Target, a TfoX/Sxy family protein: MAVSEDYVDYVRELLAWVTGLGSKRMFGGVGMSSEGVSFAVLIDDTLYLKADDRNRPMFEAGGAEIFSYQRQGKTQTMSYWSVPGDVLEDPDLLRQWAETALDAAFRAKR

Starting binder, a nanobody: EVQLVESGGGLVQAGGSLRLSCVASGIDFETSTMAWYRQPPGNERDWVATILRSRIRYADSVKGRFTVSRDNAKNTLYLQMNSLEPEDTATYYCWDAKNQIWGQGTLVTVSS

Structure prediction before any mutation:
């Protein structure tokens, strides 16, 4: 359950437009932030974006899956949803999805 | 101002057909990801279908009976519903991903 440095570099290139983009190792993967506010995680060479009630329909409609993991024998989830390959490979769609995740992240900081 | 307006709902007998429309204003309709959702009485809003670029996806419960199409010249998203069943009774909503907005909904009632 790791993320390759090549994948991290790849995603950083795709998200280079994000203001104050940062990354740091966290919980078996890499967390990504904009101006210190977390909006994405990279786990198992998969990009997950932050969701709340407002942007969750986008992930459901796009066929994304909520991130889940095992903790003490129980399945846990975080409000982060996968980016499907066809979205990841489309710069305009990826930006659209990432922008809604940034919005969700900044709403949570309020 | 960005707005979505659904229409075409009504009462129909089981086995019948309806065509819903969602007219969009104030958005770049051709590049937007759009979806249909429905909310059965007393239940959560459920995903029905999506148009995302060249990909169209349907929920298993409607696959083969419902068809999504888009008329870019009219800024209109359509949902053609065939072989309707009482379980299809719901308020149907269109949703736009770019602006993260919902329409007001249109009620579809399927009687046996």
């Amino acid at each position: 359950m790791a993320v390759s440095e090549d994948y991290v570099d790849y995603v950083r290139e795709l998200l280079a437009w994000v203001t104050g983009l940062g990354s740091k190792r966290m919980f078996g993967g890499v967390g990504m932030s904009s101006e210190g506010v977390s909006f994405a995680v990279l786990i198992d060479d998969t990009l997950y974006l932050k969701a709340d009630d407002r942007n969750r329909p986008m992930f459901e409609a796009g066929g994304a899956e909520i991130f889940s993991y095992q903790r003490q024998g129980k399945t846990q989830t975080m409000s982060y949803w996968s980016v499907p390959g066809d979205v990841l490979e489309d710069p305009d769609l990826l930006r659209q999805w990432a922008e809604t995740a940034l919005d969700a992240a900044f709403r949570a900081k309020r | 101002e960005v707005q979505l307006v659904e229409s075409g709902g009504g009462l129909v007998q089981a086995g019948g057909s309806l065509r819903l429309s969602c007219v969009a204003s104030g958005i770049d309709f051709e590049t937007s990801t759009m979806a249909w959702y429905r909310q059965p009485p007393g239940n959560e809003r459920d995903w029905v279908a999506t148009i995302l670029r060249s990909r169209i996806r349907y929920a298993d419960s409607v696959k083969g009976r419902f068809t999504v199409s888009r008329d870019n010249a009219k800024n209109t998203l359509y949902l053609q519903m065939n072989s309707l069943e009482p379980e299809d009774t719901a308020t149907y909503y269109c949703w736009d991903a770019k602006n993260q907005i919902w329409g007001q909904g249109t009620l579809v009632t399927v009687s046996s």

The target site is mostly helical. One stretch runs from Arg54 to Gly63 and includes the nonpolar Pro57, Met58 and Ala61. Another supplies acidic Asp86 and Asp90, then Leu93, Gln96, Trp97 and Thr100.

Every structure and binding verdict here comes from computation rather than experiment. Residues are numbered sequentially along each chain, not by an antibody scheme. Each step changes the parent, the best binder so far, and is compared with it.

## Step 1: positions 32 and 100

The starting binder has no reliable pose from which to read contacts. Is changing serine 32 to asparagine in CDR1 and glutamine 100 to leucine in CDR3 an improvement or a regression?

Result: A predicted improvement, and both changes carry forward. Leu100 rests against target Arg54, Asn55 and Thr100, while Asn32 only grazes target Gln96. The leucine may supply useful nonpolar packing, but neither change is tested alone.

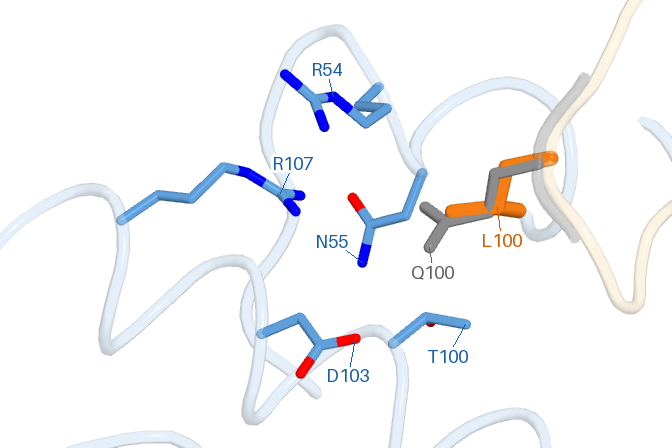
Glutamine 100 (gray) to leucine (orange), with target Arg54, Asn55 and Thr100 in blue. The close-ups each come from a single predicted structure, whose polar contacts are dashed; some don't hold up in repeat predictions, and the text doesn't count them.

## Step 2: position 57

Arg57, in CDR2, hydrogen-bonds to the backbone of target Ala61 and lies against Gly62. How would the binder fare with arginine 57 changed to isoleucine?

Result: Likely far worse than the parent. No dependable pose emerges, perhaps because isoleucine's side chain cannot donate that hydrogen bond.

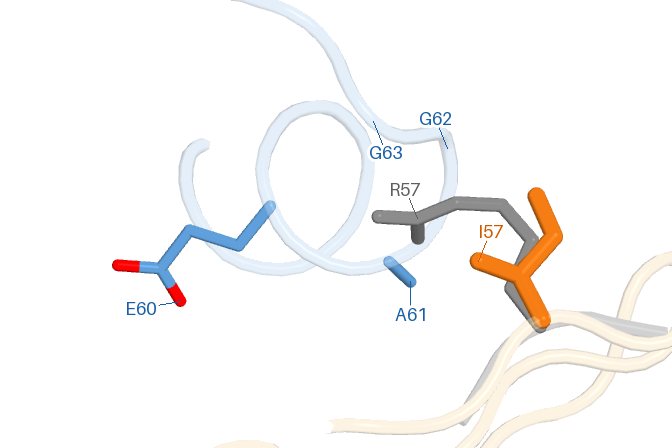
Arginine 57 to isoleucine, overlaid on the parent's pose beside target Ala61 and Gly62.

## Step 3: positions 50 and 53

In CDR2, Thr50 touches target Ala61 and hydrogen-bonds to its backbone, while Arg53 forms a salt bridge with target Asp90 and contacts Leu93. Does changing threonine 50 to leucine and arginine 53 to phenylalanine leave affinity intact?

Result: No, predicted affinity drops sharply, and the binder's placement becomes uncertain. Both replacements remove polar groups that engaged the target, so either could be responsible.

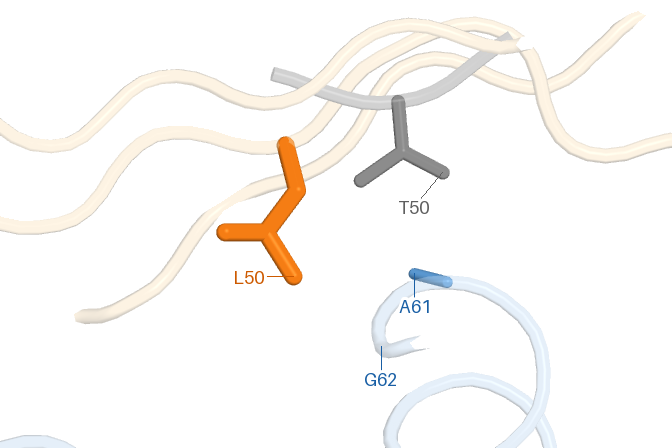
Threonine 50 to leucine, with target Ala61 and Gly62.

## Step 4: position 57

The parent's Arg57 still meets target Gly62 and the Ala61 backbone. Does changing arginine 57 to asparagine make binding tighter, looser or the same?

Result: Much looser in the model, with no settled pose. Asparagine can donate hydrogen bonds but is far shorter, suggesting that reach matters as well as polarity.

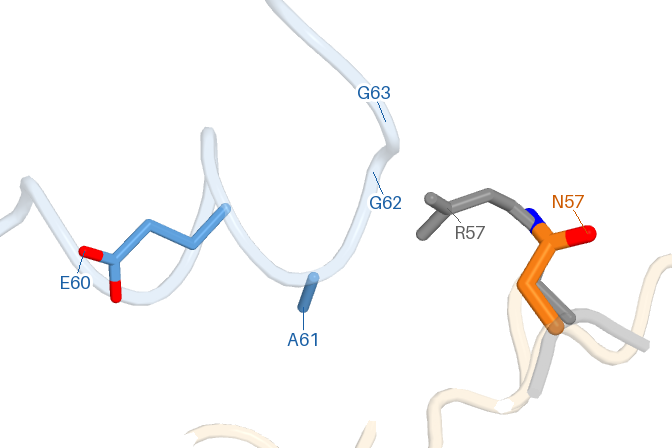
Arginine 57 to asparagine, with target Glu60 through Gly63.

## Step 5: position 52

Leu52, in CDR2, sits against target Leu93. Does changing leucine 52 to asparagine improve on the parent or set it back?

Result: A predicted setback. Asn52 scarcely meets Leu93, and its polar amide is probably a poor partner for a hydrocarbon side chain.

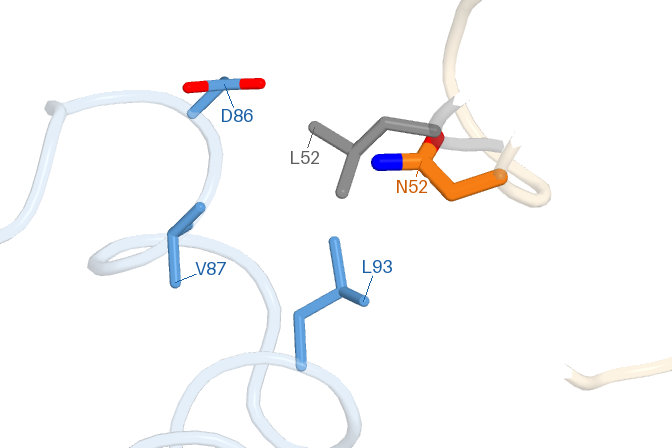
Leucine 52 to asparagine, with target Asp86, Val87 and Leu93.

## Step 6: position 50

Binder Thr50 both touches and hydrogen-bonds to target Ala61. Were threonine 50 changed to asparagine, how would the binder compare?

Result: Likely far worse, as it can no longer be placed reliably. Polarity alone seems insufficient: this spot beside the target backbone may need threonine's compact shape and the position of its hydroxyl.

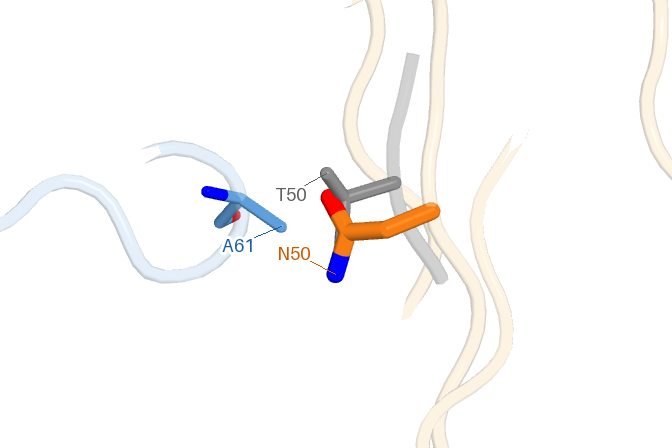
Threonine 50 to asparagine, with target Ala61.

## Step 7: position 33

Thr33, in CDR1, only brushes target Leu93 and Gln96. Is affinity unchanged on going from threonine 33 to methionine?

Result: No, predicted affinity rises greatly, and this variant becomes the parent. Met33 nestles against target Met58, Ala61, Gly62 and Trp97, and binder Lys98 gains contact with target Gln96. The long, flexible, nonpolar side chain probably fills space that threonine cannot reach.

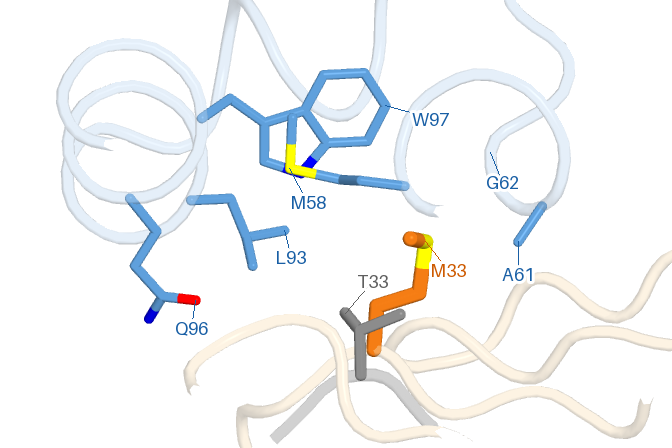
Threonine 33 to methionine, with target Met58, Ala61, Gly62, Leu93, Gln96 and Trp97.

## Step 8: positions 52 and 57

Binder Leu52 contacts target Leu93, and Arg57 engages target Ala61 and Gly62. What is the verdict on leucine 52 to tyrosine with arginine 57 to isoleucine: tighter, looser or the same?

Result: Predicted to be much looser, with no trustworthy pose. Ile57 alone was very damaging in step 2 and could explain this, leaving tyrosine's effect unknown.

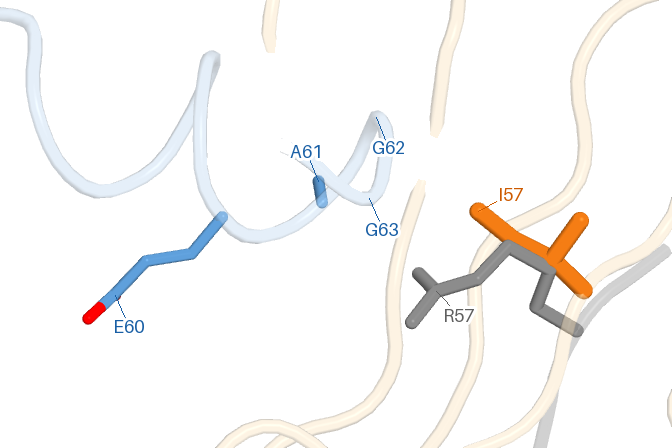
Arginine 57 to isoleucine, with target Glu60 through Gly63.

## Step 9: position 53

Binder Arg53 pairs with target Asp90 and leans on Leu93. Is arginine 53 to histidine an improvement or a regression?

Result: Neither; predicted binding is on par, and the parent stays. His53 makes no consistent target contact. Binder Met33 also loses target Trp97, Leu52 loses target Leu93, and binder Arg55 loses its hydrogen bond to the target Gly62 backbone. The contacts do not explain why these losses cost so little.

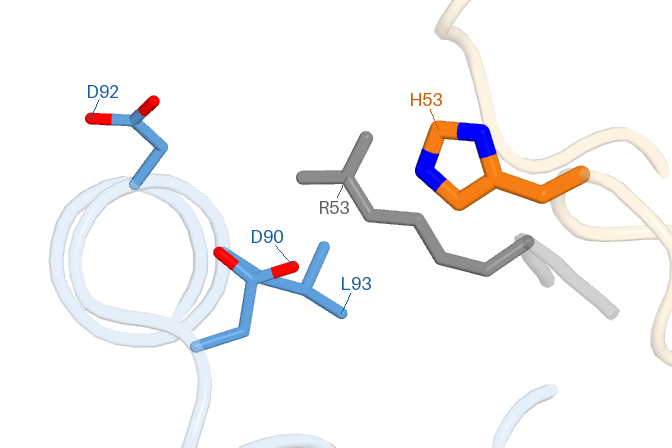
Arginine 53 to histidine, with target Asp90, Asp92 and Leu93.

## Step 10: position 53

The parent retains Arg53 against target Asp90 and Leu93. How would it fare with arginine 53 changed to lysine?

Result: Likely on par, so arginine remains. Lys53 keeps the positive charge and the salt bridge but not the Leu93 contact, and binder Arg55 and Arg57 both lose touch with target Gly62. Since histidine does about as well, the bridge appears dispensable.

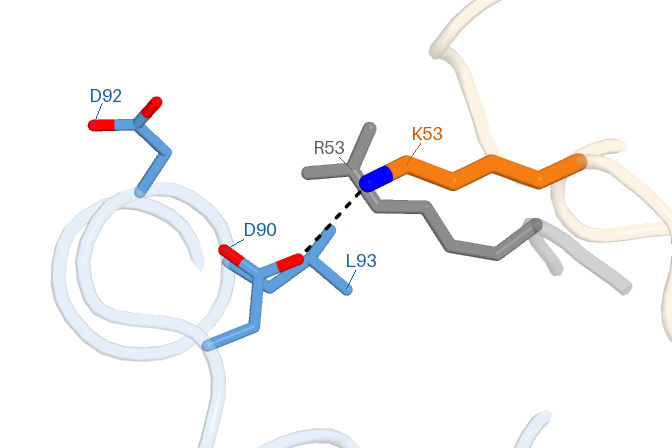
Arginine 53 to lysine, with target Asp90, Asp92 and Leu93.

## Step 11: position 95

Trp95, in CDR3, lies against target Pro57 and Met58. Does changing tryptophan 95 to phenylalanine leave affinity where it is?

Result: No, predicted affinity increases, and Phe95 joins the parent. It keeps the same partners, while binder Ala97 gains contact with target Met58, and binder Arg55 and Arg57 lose their contacts with target Gly62. The smaller ring may let CDR3 settle closer to the helix.

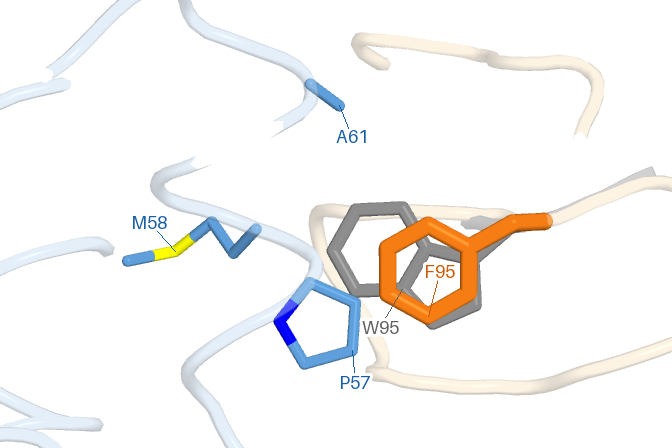
Tryptophan 95 to phenylalanine, with target Pro57, Met58 and Ala61.

## Step 12: position 98

Lys98, in CDR3, rests on target Gln96. Is binding tighter, looser or the same after changing lysine 98 to arginine?

Result: About the same in the model, and lysine stays. Arg98 also rests on Gln96, suggesting that either long, basic side chain serves.

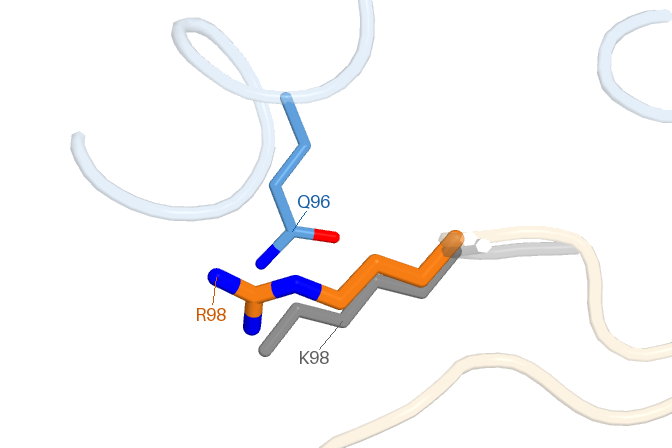
Lysine 98 to arginine, with target Gln96.

## Step 13: position 95

Binder Phe95 covers target Pro57 and Met58. Is phenylalanine 95 to asparagine a gain or a loss for binding?

Result: A large predicted loss, leaving no convincing pose. A small polar amide presumably cannot cover this nonpolar patch as either aromatic side chain does.

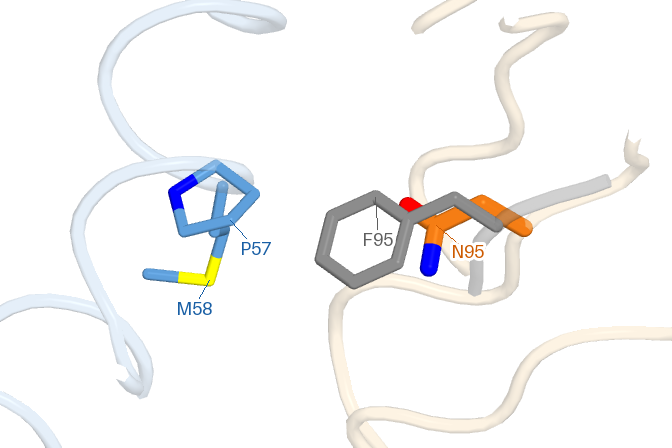
Phenylalanine 95 to asparagine, with target Pro57 and Met58.

## Step 14: positions 55 and 97

Arg55, in CDR2, lies against target Asp86 and forms a salt bridge with it. Ala97, in CDR3, touches target Met58. How would the binder fare after changing arginine 55 to lysine and alanine 97 to serine?

Result: Likely on par, and neither change is kept. Lys55 retains the salt bridge and Ser97 still touches Met58, so preserving charge at one position and small size at the other may suffice.

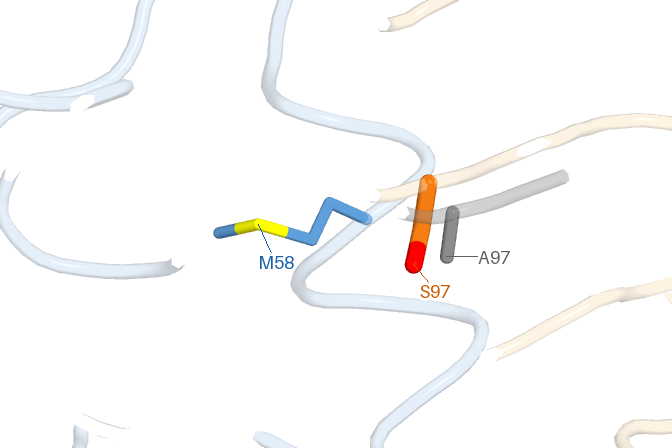
Alanine 97 to serine, with target Met58.

## Step 15: position 52

Binder Leu52 remains against target Leu93. Does changing leucine 52 to isoleucine leave affinity intact?

Result: Yes, predicted affinity is about the same, and the parent stands. Ile52 maintains the contact, which, given the asparagine result, suggests that nonpolar character matters more than exact branching.

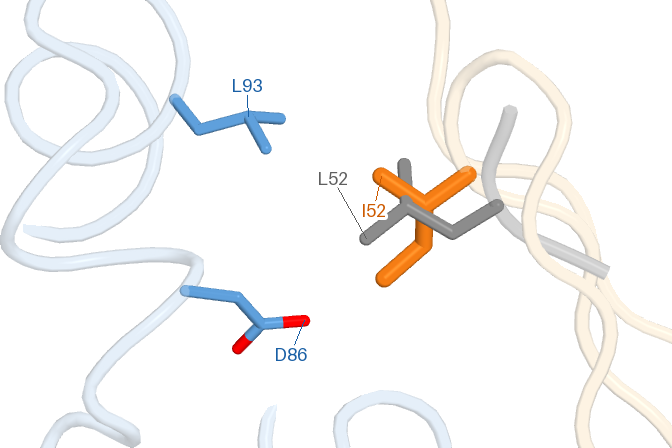
Leucine 52 to isoleucine, with target Asp86 and Leu93.

## Step 16: position 100

Binder Leu100 contacts target Arg54, Asn55 and Thr100. Does leucine 100 to methionine give tighter, looser or the same binding?

Result: Looser, by prediction, so leucine stays. Met100 keeps target Asn55 and Thr100 but trades Arg54 for Met58, which binder Met33 and Ala97 no longer touch. The longer side chain may disturb its neighbors' packing.

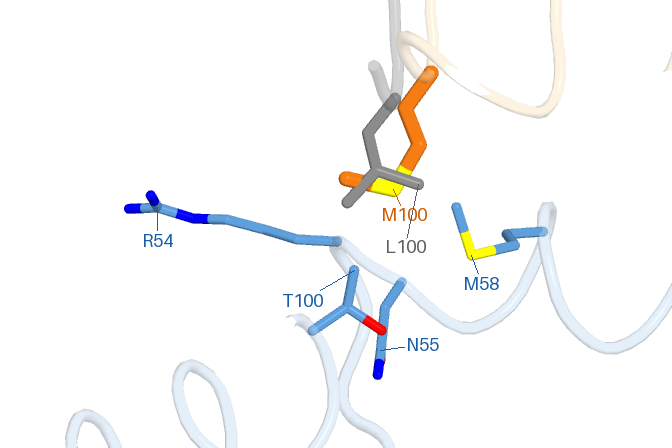
Leucine 100 to methionine, with target Arg54, Asn55, Met58 and Thr100.

## What the target favors

The best design overall, predicted to bind far better than the start, carries Asn32, Met33, Phe95 and Leu100: EVQLVESGGGLVQAGGSLRLSCVASGIDFETNMMAWYRQPPGNERDWVATILRSRIRYADSVKGRFTVSRDNAKNTLYLQMNSLEPEDTATYYCFDAKNLIWGQGTLVTVSS

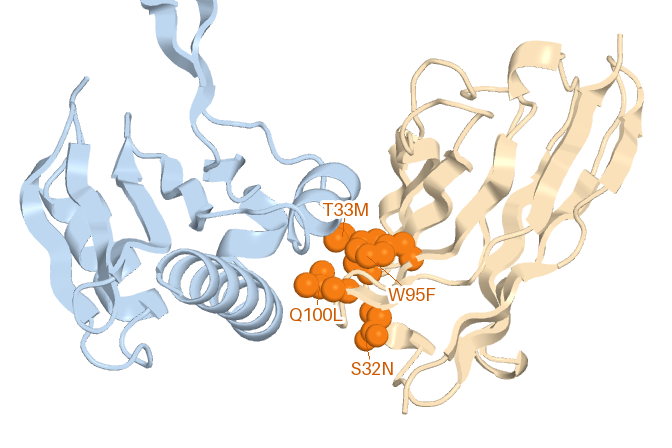
The final complex, with the target pale blue, the binder pale orange and side chains that differ from the start as orange spheres.

The predictions favor well-fitted nonpolar side chains around the target helix bearing Pro57, Met58 and Ala61. On the binder, that means methionine at 33, phenylalanine over tryptophan at 95, and leucine over methionine at 100, with leucine or isoleucine at 52 to meet target Leu93. Framework residues, never varied here, complete this confidently modelled interface: Tyr37 hydrogen-bonds to target Glu60 and the Pro57 backbone, Trp47 touches target Ala61, and Trp102 touches target Pro57.

The predictions also favor keeping binder Thr50 and Arg57, both hydrogen-bonded to the target Ala61 backbone. There is more latitude at binder positions 53, 55 and 98, which face target Asp90, Asp86 and Gln96 and accept either lysine or arginine, and at 97, where small serine is tolerated alongside Lys55. The changes to avoid are replacing Thr50 or Arg57 and putting a small polar residue such as asparagine at 52 or 95.